Designing an antibody Fv against a Sphingomonas DUF1963 domain-containing protein

Target, the DUF1963 domain-containing protein (residues unprefixed): MTTEKTQGDAAAILKRIGLELPPTAKSEFAEQNSGQDDSARLVAVMPMGDWKALLARLPMPESDQAPFEAEANFHLGADKGQWTPGKAKGLETVQLPWHGGAESLNLGIAPAGQDEVRLFIYWYQL

Starting Fv (H: for heavy, L: for light, each chain numbered sequentially): VH: QVQLVESGGGVVKPGGSLRVSCVVSGFTFSKSNMHWVRQAPGKGLEWVSSIMADDNYTNYAESVKGRFTISRDNAKNSLYLQMNSLRAEDTAVYYCARGGAGRGSGGALNPWGQGTLVTVSS VL: QAVVTQPPSVSGAPGQRVIISCTGSGSKIGLAYLVHWYQQLPGTAPKLLIYGNNKRPSGVPDRFSGSKSGTSASLAITGLQAEDEADYYCQSVLGAPILVFGGGTKLTVL

The two are predicted to dock like this:
Amino acid sequence: MTTEKTQGDAAAILKRIGLELPPTAKSEFAEQNSGQDDSARLVAVMPMGDWKALLARLPMPESDQAPFEAEANFHLGADKGQWTPGKAKGLETVQLPWHGGAESLNLGIAPAGQDEVRLFIYWYQL
Amino acid sequence: QVQLVESGGGVVKPGGSLRVSCVVSGFTFSKSNMHWVRQAPGKGLEWVSSIMADDNYTNYAESVKGRFTISRDNAKNSLYLQMNSLRAEDTAVYYCARGGAGRGSGGALNPWGQGTLVTVSS
Amino acid sequence: QAVVTQPPSVSGAPGQRVIISCTGSGSKIGLAYLVHWYQQLPGTAPKLLIYGNNKRPSGVPDRFSGSKSGTSASLAITGLQAEDEADYYCQSVLGAPILVFGGGTKLTVL
């Protein structure tokens, strides 16, 4: 596992996932792993309004308007190095089936100061 | 050849305890998610518990939560299920099964062991 | 408890085609993840028959096929043979690692 990739990896990861973040998003961490099953982790900070716009475009479960929950470790895994969802106060998470259910896109959102949020992304193939 | 062999089944009274084991060979056990699935006599398959390879995260069916504990010993290529406070409805054949690699557990279960019978009877 | 529904039984004559359905219900998401199918011959452990909705492992005849559309999945068996008489289970996840099985379908070959 390598810990040396940052900004360039964020763009490649988002392209691979097929997820577009608002241009105001600032990447704080990006890591990808290749193998039989690929995975990636990304952390970005963005204005709250831009997060709400992104959220409105995501394929949330149809029958529930409040799909986020407090479960951090299952959706986002354990803290490791710069990946620290366990330290994020007010973290809420959701697991989204992705690309026809062949992948999972797990998201965590937490406050990041006034009018900003921190978005945790954990994506993997199944 | 990939093999999974369960053992430790038997007859136990209600409220008793039993540990079943699964010994594996033919694959890198430490990199595989592992699962217990049970089947009561004449009934369907029921997921019981899973343990993830990457961080040993565990989860349980609601019907067994607090009573059963899944664990693994990678050095012995062994998966365990400690079953406490056993009830008549826990009577089943218990299968171990290999899941996918990585964090997700949405991969298929392949292969399965032969199963070990646990009977809870007074 | 999460509900994935299969018909309790289906039957067919030799050479015919049967379809076994797998439907997510009582859940907000249904069958959003990949669906796998297992065959359980009498007195034996389950065996993987179809994975990833529609892929066959090595050694499974091409007369077994799977499909998925929306919240439903189907296993089709063509050219039905006597040895196909077994129980069939679909399986998916509700959220990893929470696995869910359908209730199972007994196939009888007439």
């Amino acid at each position: 596992m390598t810990t040396e990739k940052t900004q360039g990896d964020a763009a490649a990861i988002l392209k691979r996932i097929g997820l577009e973040l608002p241009p105001t998003a600032k990447s704080e961490f990006a890591e990808q792993n290749s193998g039989q099953d690929d995975s990636a982790r990304l952390v970005a900070v963005m204005p709250m309004g831009d997060w709400k716009a992104l959220l409105a475009r995501l394929p949330m479960p149809e029958s529930d308007q409040a799909p986020f929950e407090a479960e951090a470790n299952f959706h986002l895994g354990a803290d490791k190095g710069q990946w620290t969802p366990g330290k994020a106060k007010g973290l809420e998470t959701v697991q989204l089936p992705w690309h026809g259910g062949a992948e999972s896109l797990n998201l965590g959102i937490a406050p990041a100061g006034q009018d900003e949020v921190r978005l945790f992304i954990y994506w993997y193939q199944l | 050849q990939v093999q999974l062999v369960e053992s430790g089944g038997g007859v136990v009274k209600p409220g008793g305890s039993l540990r079943v084991s699964c010994v594996v060979s033919g694959f890198t056990f430490s990199k595989s998610n592992m699962h217990w699935v049970r089947q009561a006599p004449g009934k369907g398959l029921e997921w019981v518990s899973s343990i993830m390879a990457d961080d040993n995260y565990t989860n349980y069916a609601e019907s067994v939560k607090g009573r059963f504990t899944i664990s693994r010993d990678n050095a012995k290529n062994s998966l365990y299920l400690q079953m406490n406070s056993l009830r008549a409805e826990d009577t089943a054949v218990y299968y171990c099964a290999r899941g996918g690699a990585g964090r997700g557990s949405g991969g298929a279960l392949n292969p399965w062991g032969q199963g070990t019978l646990v009977t809870v009877s007074s | 408890q999460a509900v994935v529904t299969q018909p309790p039984s289906v039957s067919g004559a030799p050479g015919q085609r049967v379809i076994i359905s797998c439907t997510g219900s009582g859940s907000k998401i249904g069958l959003a993840y990949l669906v796998h199918w297992y065959q359980q011959l009498p007195g034996t452990a389950p065996k993987l028959l179809i994975y990833g909705n529609n892929k066959r492992p090595s050694g499974v005849p091409d007369r077994f096929s799977g499909s998925k559309s929306g919240t439903s999945a189907s296993l089709a068996i063509t050219g039905l043979q006597a040895e196909d008489e077994a129980d069939y289970y679909c399986q998916s996840v509700l959220g990893a690692p929470i696995l869910v099985f359908g209730g199972g379908t007994k196939l009888t070959v007439l």

All structures and outcomes here come from computation, and none from experiment.

1. H:G106N/L:A32L is predicted to underperform the template, meaning the best design so far, here the starting Fv. In the template, L:A32 in CDR-L1 rests on P97, and H:G106 in CDR-H3 grazes L126. The mutant has no reliable pose, so its contacts are unknown, but one of these sites may lack room for a larger side chain.

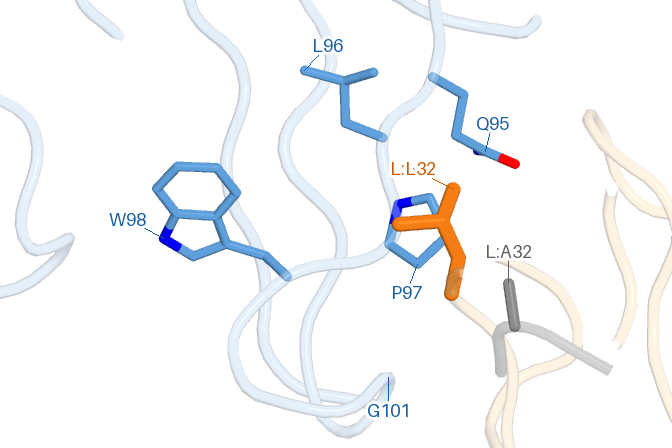
L:A32L laid onto the template's pose, with the old side chain gray, the new one orange and target residues, including Q95, P97 and G101, blue. These views use one predicted model apiece and draw its polar contacts as dashes; the text counts only contacts that most of the models share.

2. Compared with the template, H:R103F/L:K28H shows a large loss of predicted affinity. H:R103 in CDR-H3 hydrogen-bonds to the backbone of N73 and F74 and lies against Y122 and Y124, while L:K28 in CDR-L1 forms a salt bridge with D64. The mutant cannot be placed with confidence. Phenylalanine cannot donate those hydrogen bonds and histidine is mostly neutral, so either change could be costly.

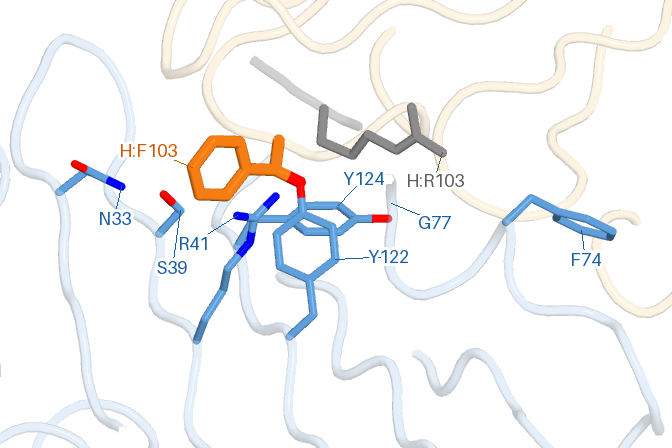
H:R103F, with target residues including F74, Y122 and Y124.

3. With H:R103Y/H:S105I, the Fv likely ranks below the template in predicted binding. The arginine again gives way to a ring, and H:S105, which only brushes L126, becomes bulky and hydrophobic. No dependable pose emerges, though losing the arginine's hydrogen bonds to the target backbone is a plausible cause.

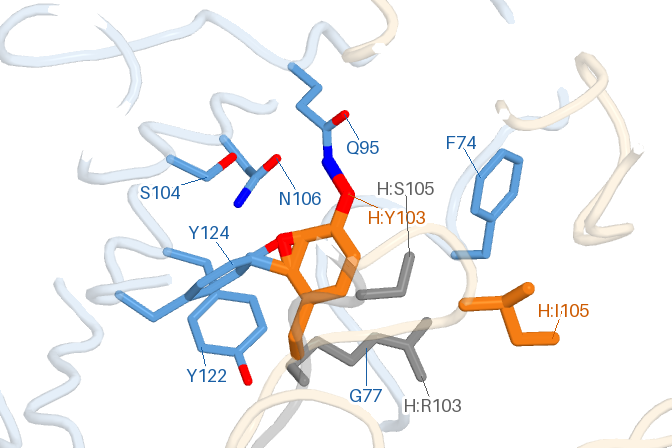
H:R103Y/H:S105I, with target residues including F74, S104, Y122 and Y124.

4. With H:G102R/L:G95I in place, the modelled Fv appears to outbind the template by a wide margin, and it becomes the new template. In CDR-L3, L:G95 hardly reaches F74 and Q95, whereas isoleucine sits against the F74 ring. Neither residue at H:102 makes a lasting target contact.

The pose also shifts. The H:G100 backbone gains a hydrogen bond to Q36, and H:R103 leaves Y122 and Y124 for a salt bridge with D38, close to the like charge of R16. L:K28 loses its bridge to D64. Covering F74 is an appealing explanation, but it cannot be separated from the second change or the rearrangement.

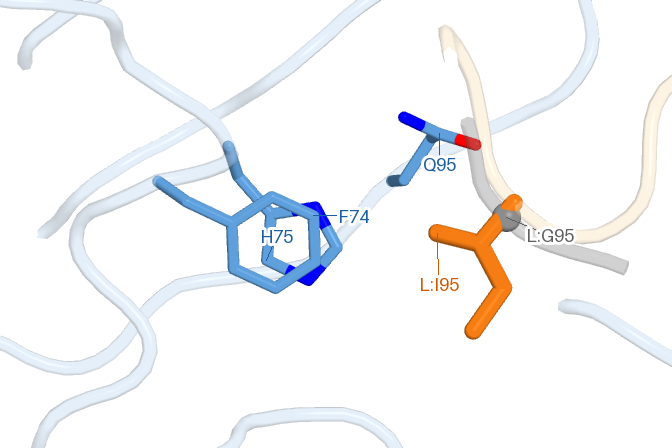
L:G95I, with target residues F74, H75 and Q95.

5. H:S32K/H:Y57V is predicted to fall far short of the template. H:S32 in CDR-H1 only skims Q36, as H:Y57 in CDR-H2 does F74 and G77. Such light contacts do not explain so large a drop, and the mutant gives no trustworthy pose to inspect.

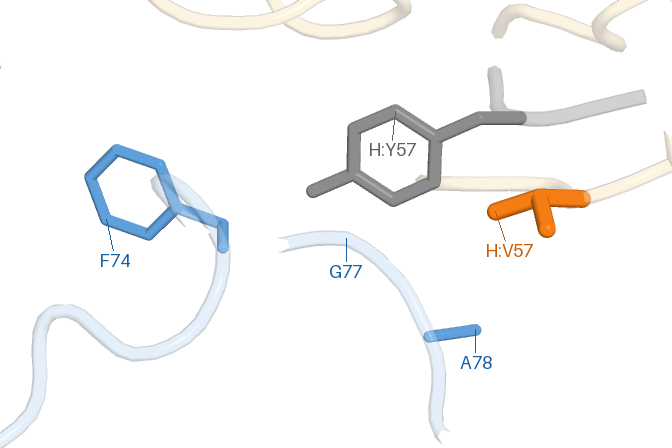
H:Y57V, with target residues F74, G77 and A78.

6. Relative to the template, H:S32H/L:Y33V shows a steep loss of computed affinity. H:S32 makes little contact, but L:Y33 in CDR-L1 hydrogen-bonds to Q95 and S104 and nestles among P97, G101, S104 and L126. The mutant's pose is uncertain, but valine is probably too short to fill that space.

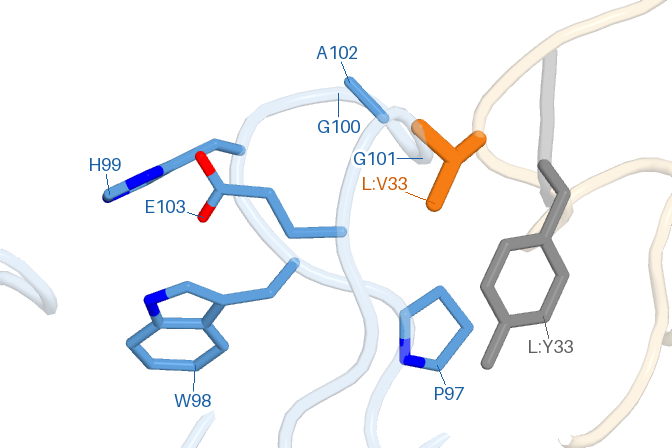
L:Y33V laid onto the template's pose, with target residues P97 through E103.

7. With H:Y57F/L:Y33K, the Fv is expected to rank far below the template as a binder. H:Y57, at the edge of F74 and G77, loses only its hydroxyl, while L:Y33 trades its well-packed ring for a flexible, charged chain. No convincing pose results. Lysine seems a poor match for nonpolar P97 and L126, although the heavy-chain change may also matter.

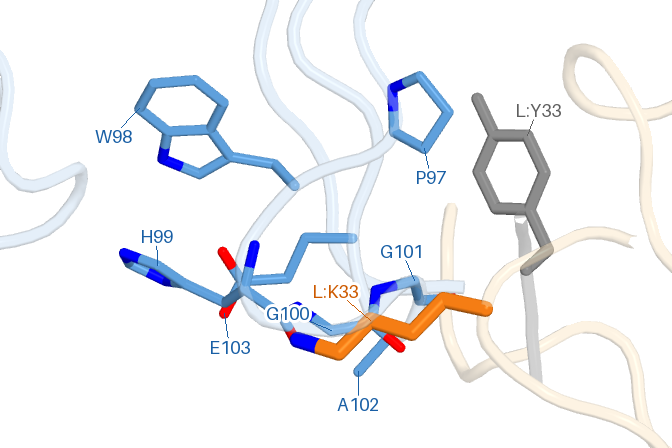
L:Y33K laid onto the template's pose, with target residues P97 through E103.

8. Carrying H:S105W/L:V93R, the modelled Fv appears to underperform the template badly. Both original residues, in CDR-H3 and CDR-L3 respectively, lightly touch L126, the last residue of the target sequence. Two much larger side chains may crowd this spot, but there is no reliable pose to confirm it.

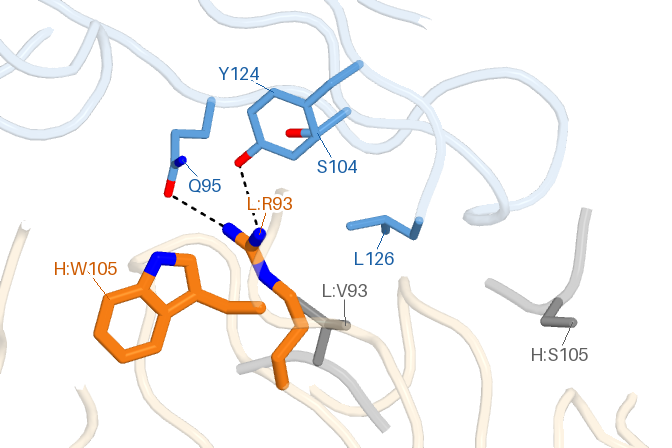
H:S105W/L:V93R, with target residues Q95, S104, Y124 and L126.

9. H:S105D/L:I95T is predicted to roughly match the template, which stays as it is. Aspartate grazes L126 just as serine does, and threonine keeps the packing against F74. H:D55 also gains a hydrogen bond to the A78 backbone. Threonine is beta-branched like isoleucine, which may let it serve the same purpose.

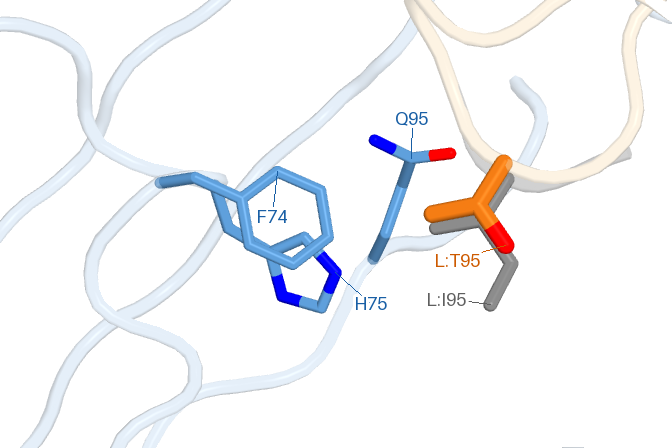
L:I95T, with target residues F74, H75 and Q95.

10. Against the template, H:G99S/L:K28D shows a large drop in predicted affinity. H:G99 has no persistent target contact, and L:K28 now only brushes S63 and Q65. The mutant cannot be placed reliably. Aspartate could be repelled by the acidic E62 and D64, or CDR-H3 could need the flexibility of glycine, but the contacts do not settle it.

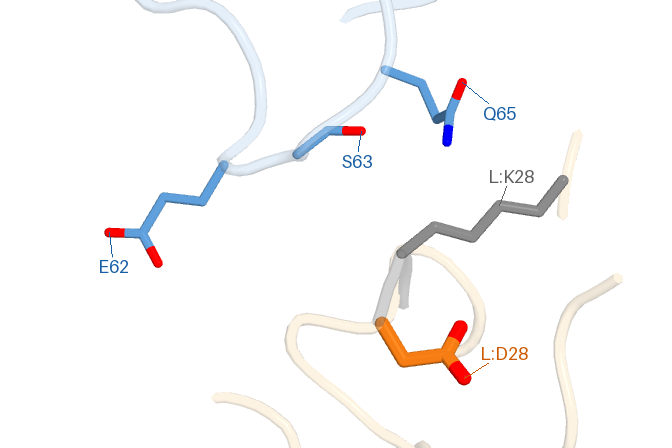
L:K28D, with target residues E62, S63 and Q65.

11. With L:L34D/L:I95S, the Fv likely sits below the template in computed binding. At L:34 in CDR-L1, aspartate keeps the backbone hydrogen bond with G101 and the contact with A102, but loses leucine's packing on G101. Serine at L:95 merely skims F74, H75 and Q95. H:D55 gains packing and a hydrogen bond at A78, apparently too little to offset the thinner nonpolar contact.

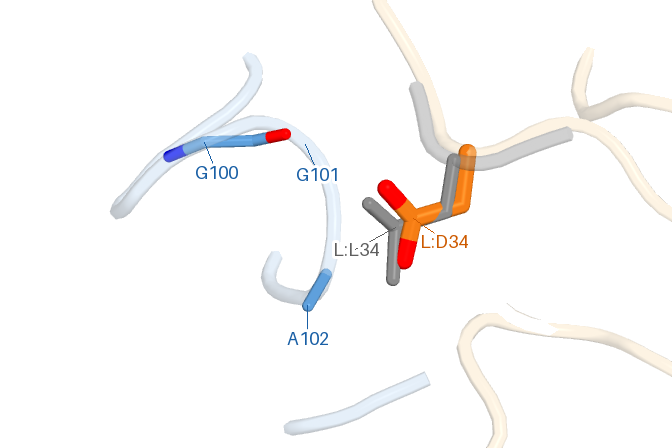
L:L34D, with target residues G100, G101 and A102.

12. With H:Y57L/L:Y33F in place, the modelled Fv appears about level with the template, and neither change is kept. Phenylalanine preserves the packing on P97, G101, S104 and L126 without the hydrogen bonds to Q95 and S104. Leucine at H:57 settles against Y122, and H:G100 loses its bond to Q36. This suggests that the ring at L:33 matters more than the hydroxyl, though the new leucine contact could mask a cost.

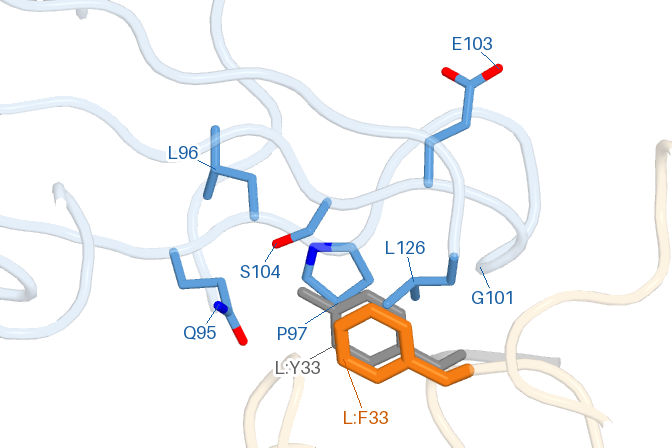
L:Y33F, with target residues including Q95, P97, S104 and L126.

13. H:S32A/H:M52F is predicted to outperform the template, and both changes carry forward. H:M52 in CDR-H2 has no stable target contact, whereas phenylalanine lies against Y124. Alanine at H:32 grazes Q36 as serine does. New packing also appears between H:K31 and G35, H:D54 and N33, and H:Y57 and Y122, while the H:G100 bond to Q36 disappears. The aromatic pairing plausibly helps seat the heavy chain, although the alanine may contribute.

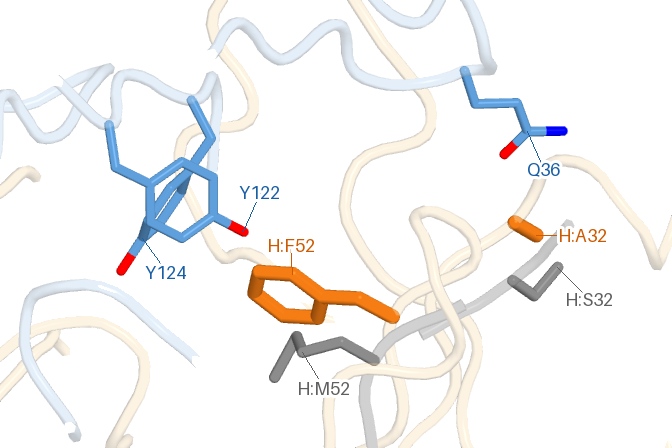
H:S32A/H:M52F, with target residues Q36, Y122 and Y124.

14. Compared with this template, H:T28D/L:A96W shows a severe loss of predicted affinity. Aspartate at H:28 in CDR-H1 gives up threonine's faint contact with Q36. Tryptophan at L:96 in CDR-L3 still meets Y124 and L126 and keeps the backbone hydrogen bond to Q95, but loses the one to Y124. H:F52 comes off Y124, H:D54 stops packing against N33, and H:Y57 loses a hydrogen bond to the F74 backbone, while H:K31 picks up T2. The bulky indole may be pushing CDR-H2 out of place.

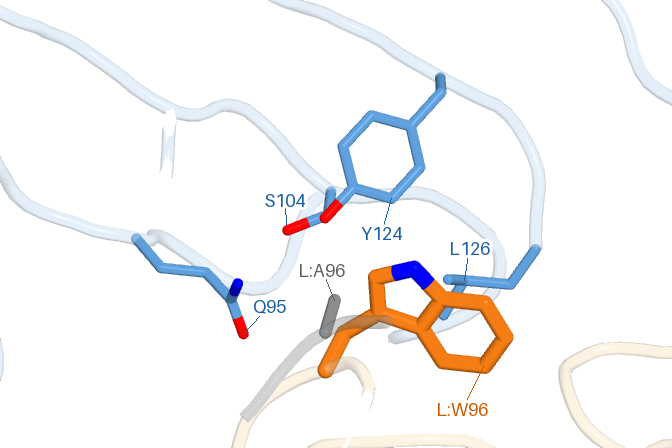
L:A96W, with target residues Q95, S104, Y124 and L126.

15. With L:L34A/L:I95F, the Fv is expected to bind far more weakly than the template. Alanine retains the backbone bond with G101 but none of leucine's packing on G101 and A102. Phenylalanine still meets F74, yet H:Y57 loses its packing on Y122, as does L:A96 on L126. Too little side chain at L:34, too much at L:95, or both could be responsible.

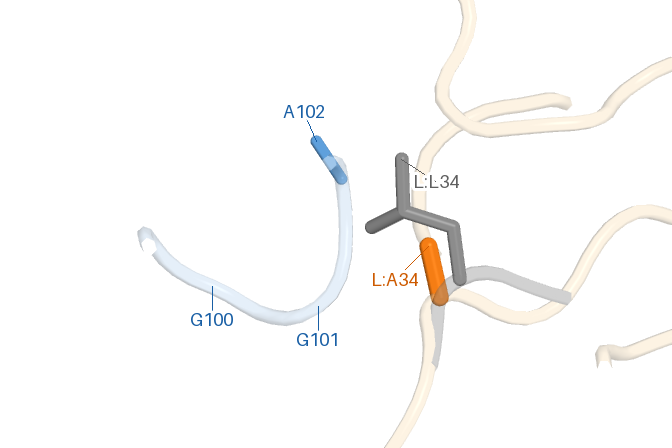
L:L34A, with target residues G100, G101 and A102.

16. Carrying H:D54G/L:Y33T, the modelled Fv appears to trail the template by a long way. H:D54 hydrogen-bonds to N33 and S39 and forms a salt bridge with R41, and glycine has no side chain to offer them. Threonine is unlikely to span the surface from P97 to L126 that L:Y33 covers. The pose is unresolved, and either loss could explain the result.

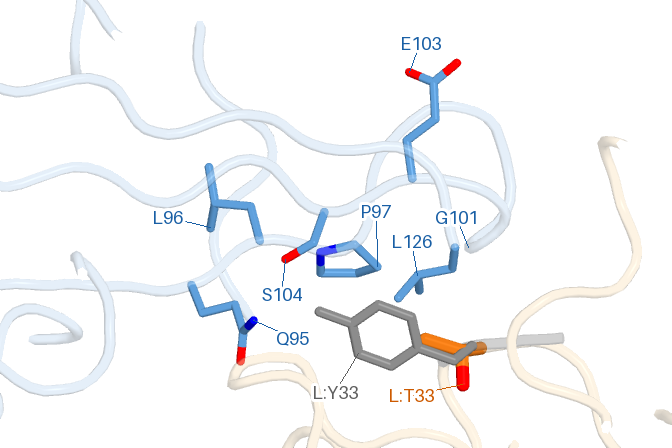
L:Y33T, with target residues including Q95, P97, S104 and L126.

17. H:F52V/H:G100V is predicted to underperform the template heavily. Valine at H:52 no longer reaches Y124. H:G100 brushes Q36, D37 and L126, while its replacement brushes only Q36. H:K31 loses its packing on G35 and its backbone bond with Q36, and H:D54 loses its bond to S39. New contacts form (H:N33 with D37, H:A101 with Q36, L:K28 with E69), but they seemingly cannot make up for the disturbed heavy-chain fit.

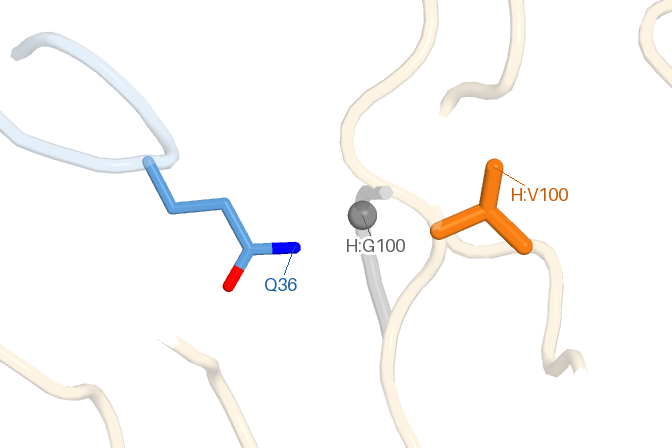
H:G100V with target residue Q36, the template laid onto the mutant's pose.

The best design overall carries H:S32A/H:M52F/H:G102R/L:G95I. It ranks far above the start in predicted binding, and its interface is modelled with moderate confidence.

Final sequence: VH: QVQLVESGGGVVKPGGSLRVSCVVSGFTFSKANMHWVRQAPGKGLEWVSSIFADDNYTNYAESVKGRFTISRDNAKNSLYLQMNSLRAEDTAVYYCARGGARRGSGGALNPWGQGTLVTVSS VL: QAVVTQPPSVSGAPGQRVIISCTGSGSKIGLAYLVHWYQQLPGTAPKLLIYGNNKRPSGVPDRFSGSKSGTSASLAITGLQAEDEADYYCQSVLIAPILVFGGGTKLTVL

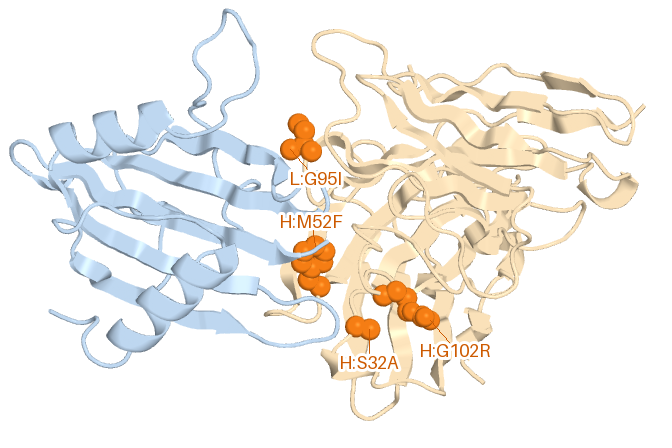
The whole final complex, with the target pale blue, the Fv pale orange and the side chains that differ from the start as orange spheres.

Every mutant pairs two changes, so preferences at single positions are inferences. On the light chain, the predictions favor an aromatic ring at L:33 against P97, G101, S104 and L126, and leucine at L:34 over G101 and A102. They also favor a medium, beta-branched residue, isoleucine or threonine, at L:95 against F74. Small residues suit the spaces around these: alanine at L:32 on P97, valine at L:93 on L126, and alanine at L:96, whose backbone bonds to Q95 and Y124.

On the heavy chain, they favor phenylalanine at H:52 against Y124 and tyrosine, or possibly leucine, at H:57 against Y122. The final model also uses acidic side chains, with H:D54 pairing with R41 and H:D55 with R41 and K80, despite nearby E31. Backbone bonds from H:K31 to Q36 and from H:G107 to L126 add further anchors.

The predictions argue against non-aromatic residues at L:33, against trimming L:34, H:52 or H:54, and against bulk at L:32, L:93 or L:96. An acidic residue at L:28, where lysine bonds to Q65, also looks best avoided.